The target is lumazine-binding protein.

Target sequence: MRANIAEYKAVEAAAMKFVKSVAEGDSRYAKELFVDEAVLFGFLDGKLEHGSIEQFYHNVDTVGAGENFDARIDIVALEETVAVVRVLEEKWGGRIDFTDYLLLLKIDGEWKCVAKAYNQNSDTIQK

Starting binder sequence: RPLTPEEREEEARARREAAALFAAYEEAEASTDASKTRDERLAPPREALRKSSSMTFRFFLILLKESQ

Modelled complex:
Amino acid sequence: MRANIAEYKAVEAAAMKFVKSVAEGDSRYAKELFVDEAVLFGFLDGKLEHGSIEQFYHNVDTVGAGENFDARIDIVALEETVAVVRVLEEKWGGRIDFTDYLLLLKIDGEWKCVAKAYNQNSDTIQK
Amino acid sequence: RPLTPEEREEEARARREAAALFAAYEEAEASTDASKTRDERLAPPREALRKSSSMTFRFFLILLKESQ
């Protein structure tokens, strides 16, 4: 099955669960998106970090809704069962700019995130 | 590039502060005070984290990995 408008909308809706969790400081939306085994990798201030999805949920919940957070979702690739979504984020937690790449699989008819790799776009921001 | 002794001490301090913030959050989340919503219970530890140094904030973001 090739990609179509309905699948683009479904992938965007899945990615919005990630964005909404960060925007509201509430991990419950992201929990509908990520599988329990999801892997998270990226560099924070030049150091490679391997995070768990539970760490991400905890960070979202503890940081809460950050001031002036904004995000843009771009679907980079969409295939029958794989999608790559780029999420550009300004002021995650009110303090850090990120680009998140979400690797999604269509599992049992639902788009789920199995991996997140991120790039820190800003130096550490002091309030 | 190896850290200077002063840089290592600053990191150690920031890690302890991050752990204290983590503990404060856990205490607030575990509270059963029926007079407060969850957002009200979490506001003090969230404010403390918001005001933390950049180094403390960064260590907080990776802290749960060490507690697993």

Every structure and outcome here is a computed prediction, not a laboratory measurement.

## Mutant 1: S53M and Q68S

The starting binder is the first reference. Its loop residue S53 grazes target R95, while Q68, at the chain's end, has no lasting contact. Together, S53M and Q68S are likely to be highly detrimental to binding. The mutant cannot be placed reliably on the target, so contacts cannot say which mutation is responsible.

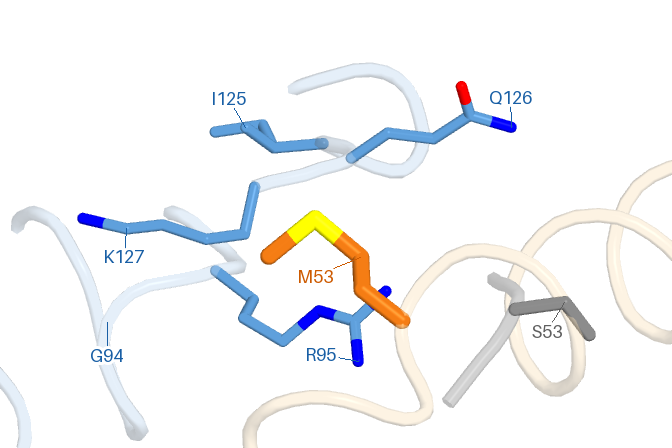
S53M overlaid on the reference pose near target R95 and I125, with the old side chain gray, the new one orange and target residues blue. Throughout, dashed lines are the polar contacts of just the one model drawn; the description keeps to bonds found in a majority of the models.

## Mutant 2: E10R and S54L

Consider E10R and S54L. Binder E10, in helix 1, has no regular partner, and S54, in helix 3, rests against target T124. The pair is predicted to help binding and is carried into the new reference.

R10 remains free of the target, but L54 settles against target D45 and I96, suggesting that a hydrophobic side chain suits this spot. Binder Y25, R38 and R46 also gain hydrogen bonds along target residues 61 to 63, while some packing elsewhere is lost. This comparison cannot divide the credit between the mutations.

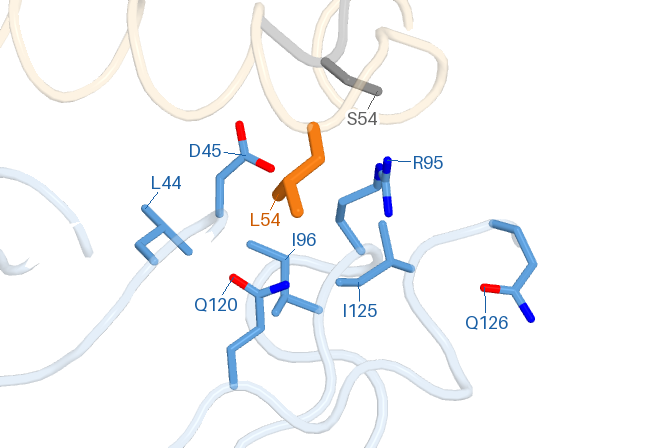
S54L among target D45, R95 and I96.

## Mutant 3: R10E and M55Q

R10E restores glutamate at a position without steady contacts, and M55Q replaces a helix 3 methionine that brushes target D45. The predicted verdict is a severely impaired binder, with no dependable bound arrangement. Such sparse contacts do not explain so large a loss.

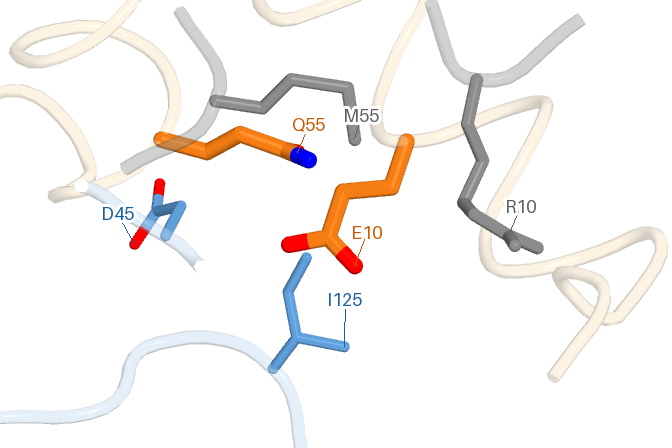
The M55Q and R10E mutant, with target D45 and I125.

## Mutant 4: R46T and L64F

Binder R46, in helix 2, hydrogen-bonds to the backbone of target D61, T62 and V63. Binder L64, in helix 3, lies against target H58, N59 and T62. Relative to the reference, R46T with L64F is likely to be very harmful to binding. No trustworthy complex emerges. Threonine is probably too short to replace arginine's bonds, and phenylalanine may crowd the target helix; either could account for the result.

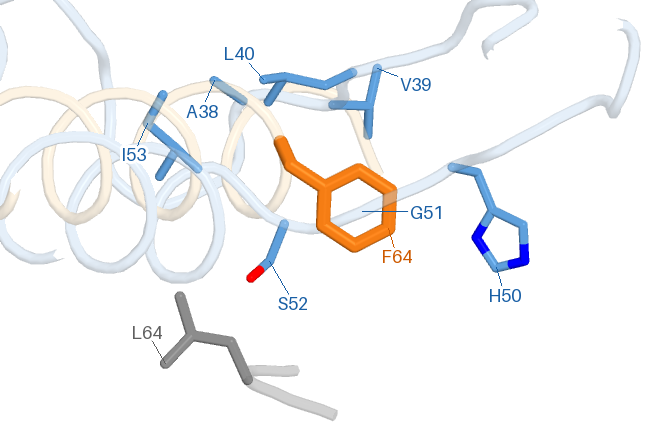
L64F overlaid on the reference pose, with target L40, H50 and I53.

## Mutant 5: P45M

Now take P45M, which replaces a helix 2 proline that has no stable target contact. It is predicted to help binding greatly, and this mutant becomes the reference. M45 only skims target T62, and binder Y25 loses its hydrogen bond to that residue, so contacts explain little. One possibility is that methionine steadies the helix beside binder R46, since proline cannot donate a backbone hydrogen bond.

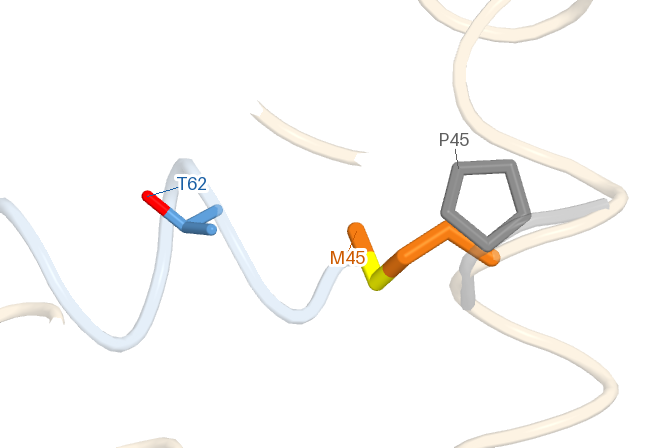
P45M beside target T62.

## Mutant 6: M45T and K65Y

M45T alters the methionine near target T62. K65Y replaces a helix 3 lysine that hydrogen-bonds to the backbone of target H50 and leans on target Q55. The prediction is a badly impaired binder whose placement is uncertain. A rigid ring may not reproduce lysine's contacts, and threonine may weaken helix 2, but the effects are not separated here.

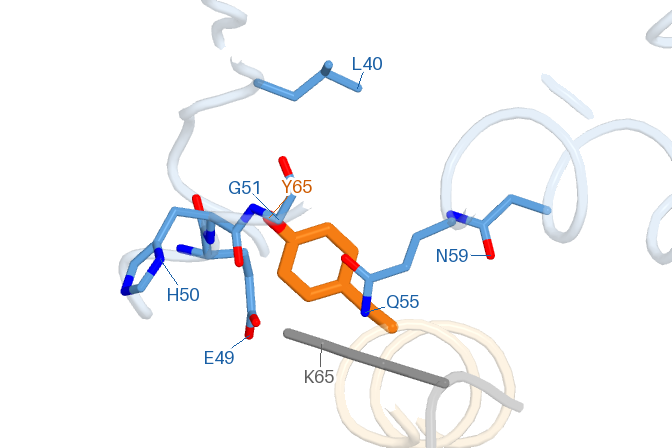
K65Y near target E49, H50 and Q55.

## Mutant 7: L64N and Q68E

Binder L64 covers target H58, N59 and T62, and in this reference Q68 also meets target H58. L64N with Q68E is expected to be strongly detrimental to binding. N64 makes only glancing contact with target Q55, E68 has no steady partner, and binder K65 loses its bond to target H50. Lost packing along the target helix is a plausible cause.

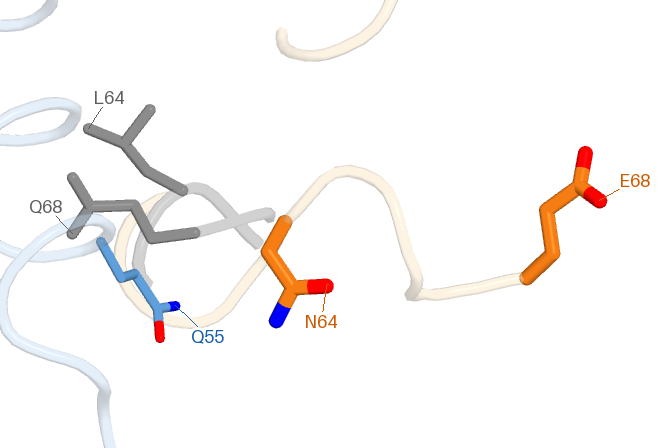
L64N and Q68E near target Q55, with the old binder overlaid on the new pose.

## Mutant 8: S53Y

Consider S53Y alone, at the loop serine that lightly touches target R95. It is predicted to hurt binding severely, leaving no reliable complex. Since methionine here also accompanies a large loss, the turn into helix 3 may need a small residue.

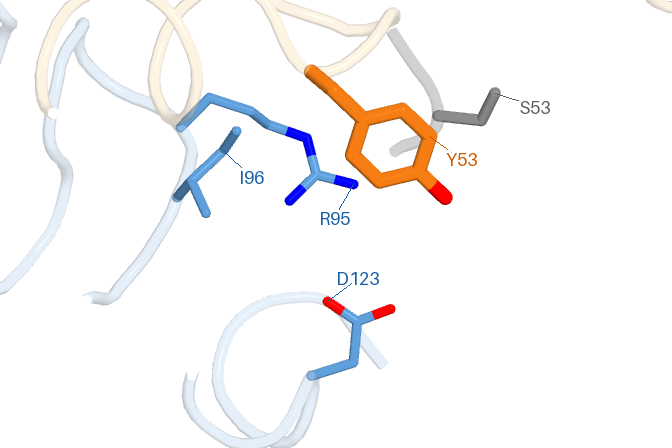
S53Y overlaid on the reference pose near target R95, I96 and D123.

## Mutant 9: R58M

Binder R58, in helix 3, lies along target L44 and K47 and forms a salt bridge with target E49. For R58M, the computed verdict is a greatly impaired binder. Methionine contacts target L44 and D45 but has no charge to offer. Binder K65 picks up a salt bridge to target E49, apparently without making up for the arginine.

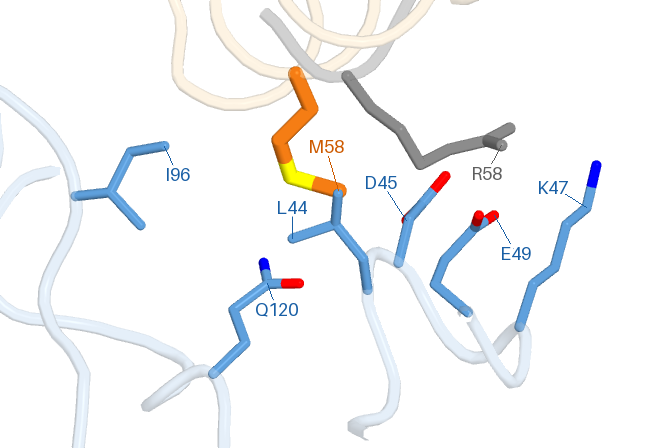
R58M among target L44, D45, K47 and E49.

## Mutant 10: M45T

Binder M45 has just a light contact with target T62. On its own, M45T is likely to be detrimental to binding. That contact disappears, as does the packing of binder R50 against target G93. Branched threonine, like proline, favors a helix less than methionine does, so helix stability could explain why methionine outranks both.

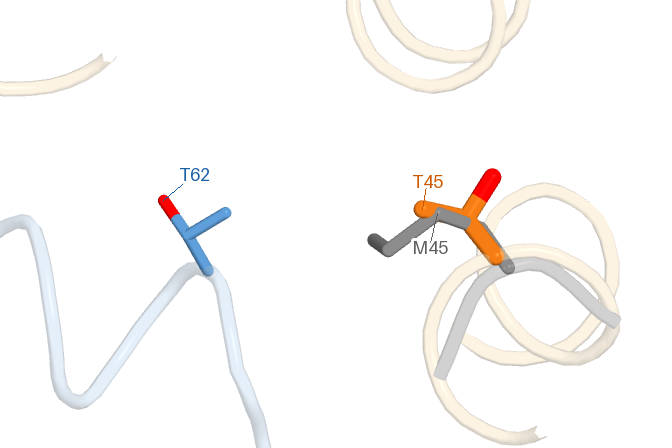
M45T beside target T62.

## Mutant 11: S52V and F60R

Next come S52V and F60R. The backbone of binder loop residue S52 hydrogen-bonds to target R95, and F60, in helix 3, presses against target T62. The pair is predicted to hurt binding greatly, and no credible bound position is found. Valine may distort the loop, or arginine may bury a charge where an aromatic ring fits.

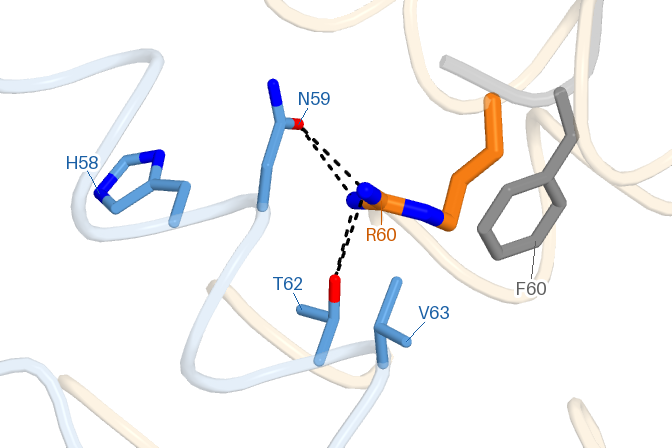
F60R near target H58, N59, T62 and V63.

## Mutant 12: R58K and K65Q

R58K changes the salt bridge partner of target E49, and K65Q changes the hydrogen bond donor to target H50. The modelled result is a much impaired binder. K58 pairs with target D45 instead, and Q65 merely brushes target E49 and Q55. Positive charge at position 58 may be insufficient without arginine's reach, although K65Q clouds that inference.

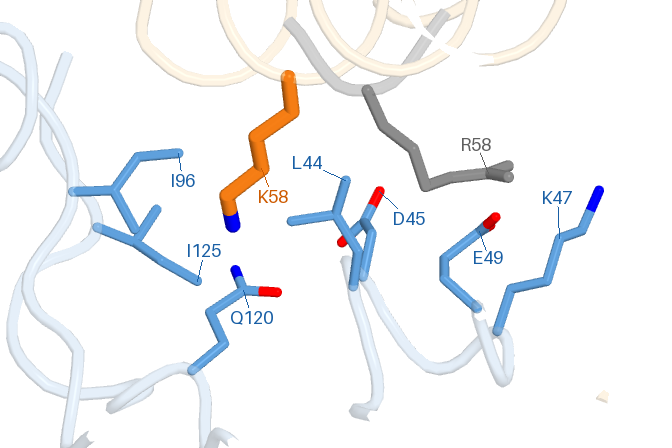
R58K among target L44, D45, K47 and E49.

## Mutant 13: R38N and L54S

Binder R38, in helix 2, hydrogen-bonds to the backbone of target D61, while L54 now sits against target R95 and I96. R38N with L54S is likely to be very damaging to binding. N38 has no lasting contact, and S54 only grazes target R95, D123 and T124. Both shorter side chains seem to fall short of their former partners.

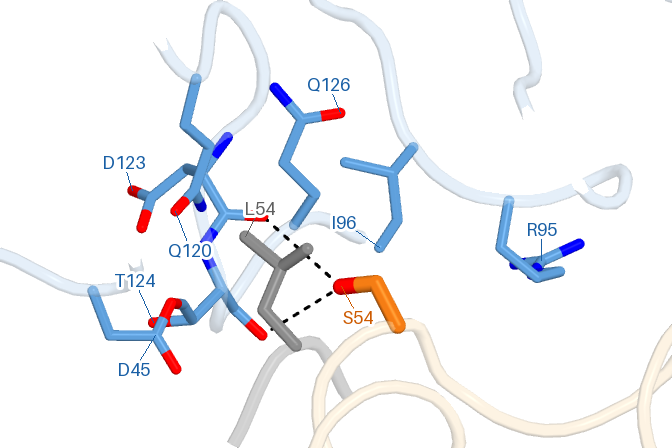
L54S near target R95, I96, D123 and T124.

## Mutant 14: L54E

Take L54E, which puts a charge where leucine meets target R95 and I96. It is predicted to hurt binding. E54 hydrogen-bonds to target S122 rather than pairing with target R95, and binder R46 and R50 lose contacts. The new polar bond appears a poor exchange for hydrophobic packing.

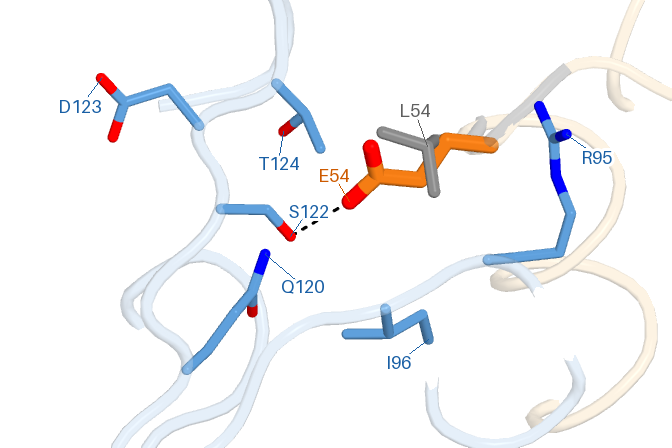
L54E near target R95, I96 and S122, with the old binder overlaid on the new pose.

## Mutant 15: K65N

K65N shortens the side chain that reaches past target Q55 to the backbone of target H50. The predicted verdict is an impaired binder. N65 still touches target Q55 but bonds to target N59 instead, while binder R46 and R50 lose packing. Lysine's length and charge probably secure the target strand in a way asparagine cannot.

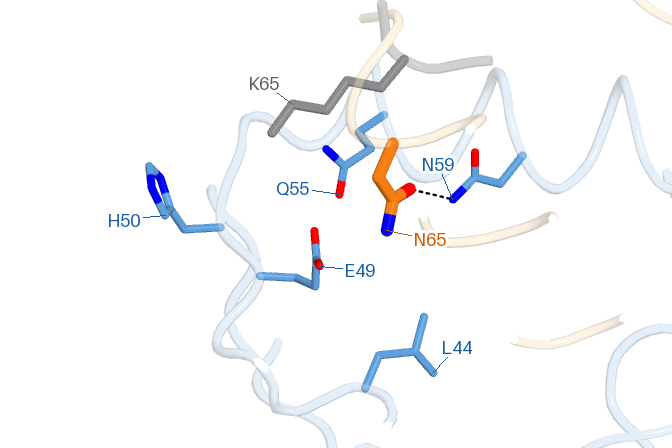
K65N among target H50, Q55 and N59.

## Mutant 16: Y25F and L49Y

Binder Y25, in helix 1, rests on target T62, and L49, in helix 2, scarcely reaches target V63. Y25F with L49Y is expected to be detrimental to binding. F25 keeps its contact, and Y49 engages target V63, G93 and R95 through packing and hydrogen bonds. However, binder L54 and F57 both leave target R95, so the added contacts may displace more useful ones. Neither mutation is tested alone.

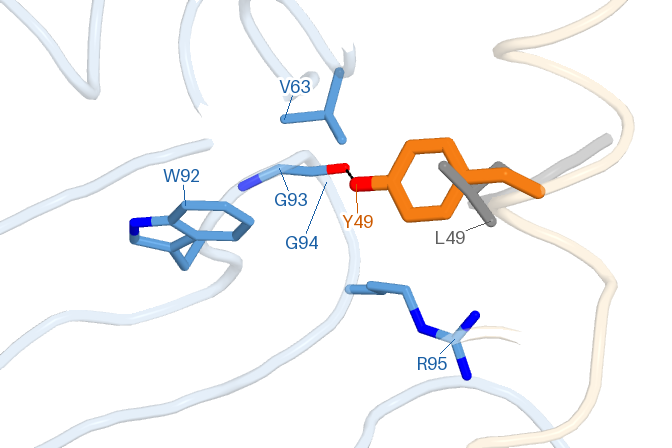
L49Y among target V63, W92, G93 and R95.

## Mutant 17: L54S

Now consider L54S by itself, removing the leucine that adjoins target R95 and I96. It is predicted to hurt binding. Serine makes only faint contact with target R95 and D123, and other contacts hold. Because R10 is still present, this comparison isolates a benefit of leucine, most likely its nonpolar packing.

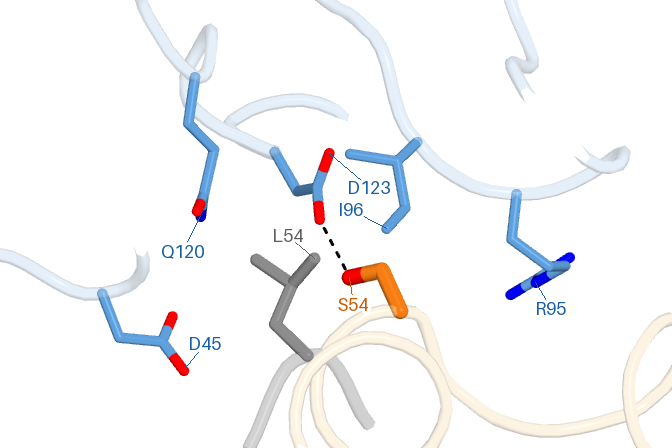
L54S beside target R95, I96 and D123.

## Mutant 18: L54S and Q68R

Here L54S, facing target R95 and I96, is joined by Q68R, at the glutamine touching target H58. The computed verdict is a severely impaired binder without a well-defined placement. The loss exceeds that of L54S alone, suggesting that a terminal arginine adds a penalty, at least in this background.

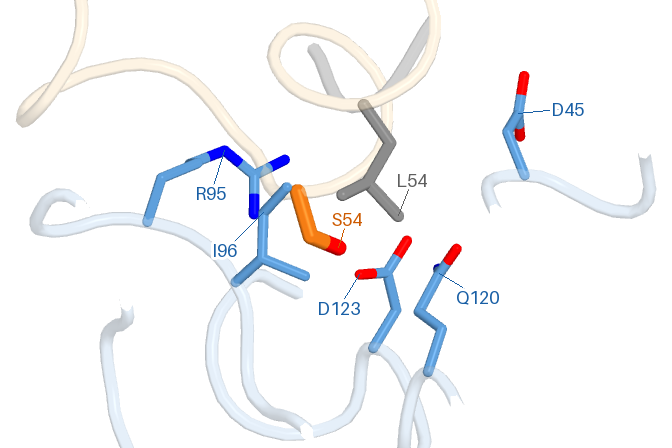
L54S overlaid on the reference pose near target D45, R95 and I96.

## Mutant 19: K65D and Q68S

Binder K65 contacts target H50 and Q55, and Q68 contacts target H58. K65D with Q68S is likely to be highly detrimental to binding. The binder shifts, leaving D65 just within reach of target Q55 and S68 without a steady partner. Aspartate loses the bond to target H50 and may be repelled by target E49, though Q68S could also contribute.

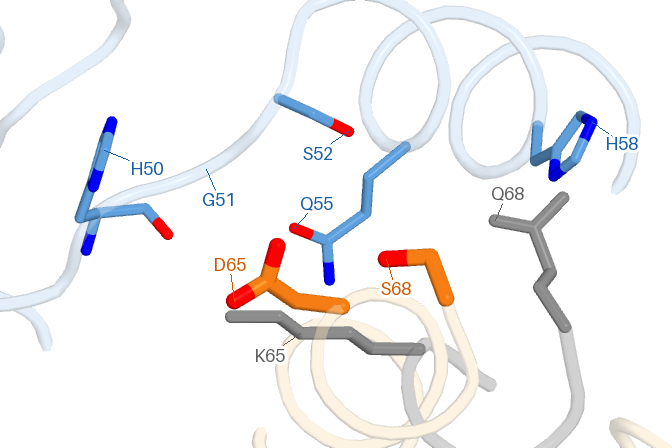
K65D and Q68S near target H50, Q55 and H58.

## What the target asks of a binder

The best design is mutant 5, which carries E10R, P45M and S54L. It ranks far above the starting binder, and its interface is predicted with confidence.

Final binder sequence: RPLTPEEREREARARREAAALFAAYEEAEASTDASKTRDERLAPMREALRKSSLMTFRFFLILLKESQ

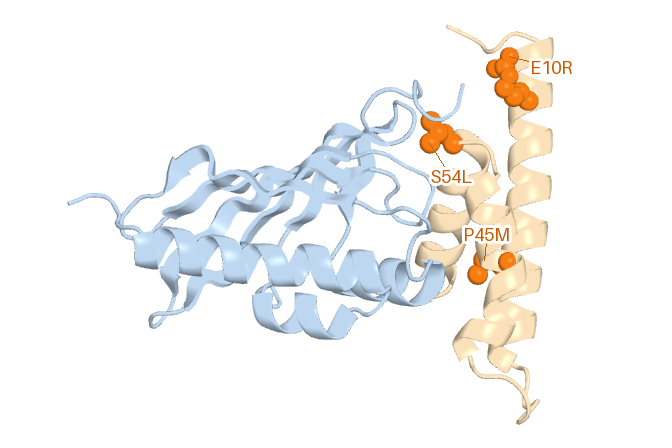
The final complex, with the target pale blue, the binder pale orange and side chains that differ from the start as orange spheres.

The predictions favor a hydrophobic face on binder helix 3. L54 and F57 cover target R95 and I96, with F57 also reaching target V63 and W92, while F60, L61 and L64 line the target helix at H58, N59 and T62. The evidence is cleanest at position 54, where leucine outranks both serine and glutamate.

Around this face, they favor long, positively charged side chains: arginine at 58 to pair with target E49, and lysine at 65 to reach the backbone of target H50. Binder R38 and R46 hold the target backbone around D61, and R50 pairs with target E67, although none of these three is tested singly.

Supporting positions matter despite scant contact. The predictions prefer helix-forming methionine at 45 and a small residue at 53, next to the bond between binder S52 and target R95. They argue against proline or threonine at 45, bulk at 53, polar residues in the hydrophobic face, and shortening or reversing the charged side chains at its rim.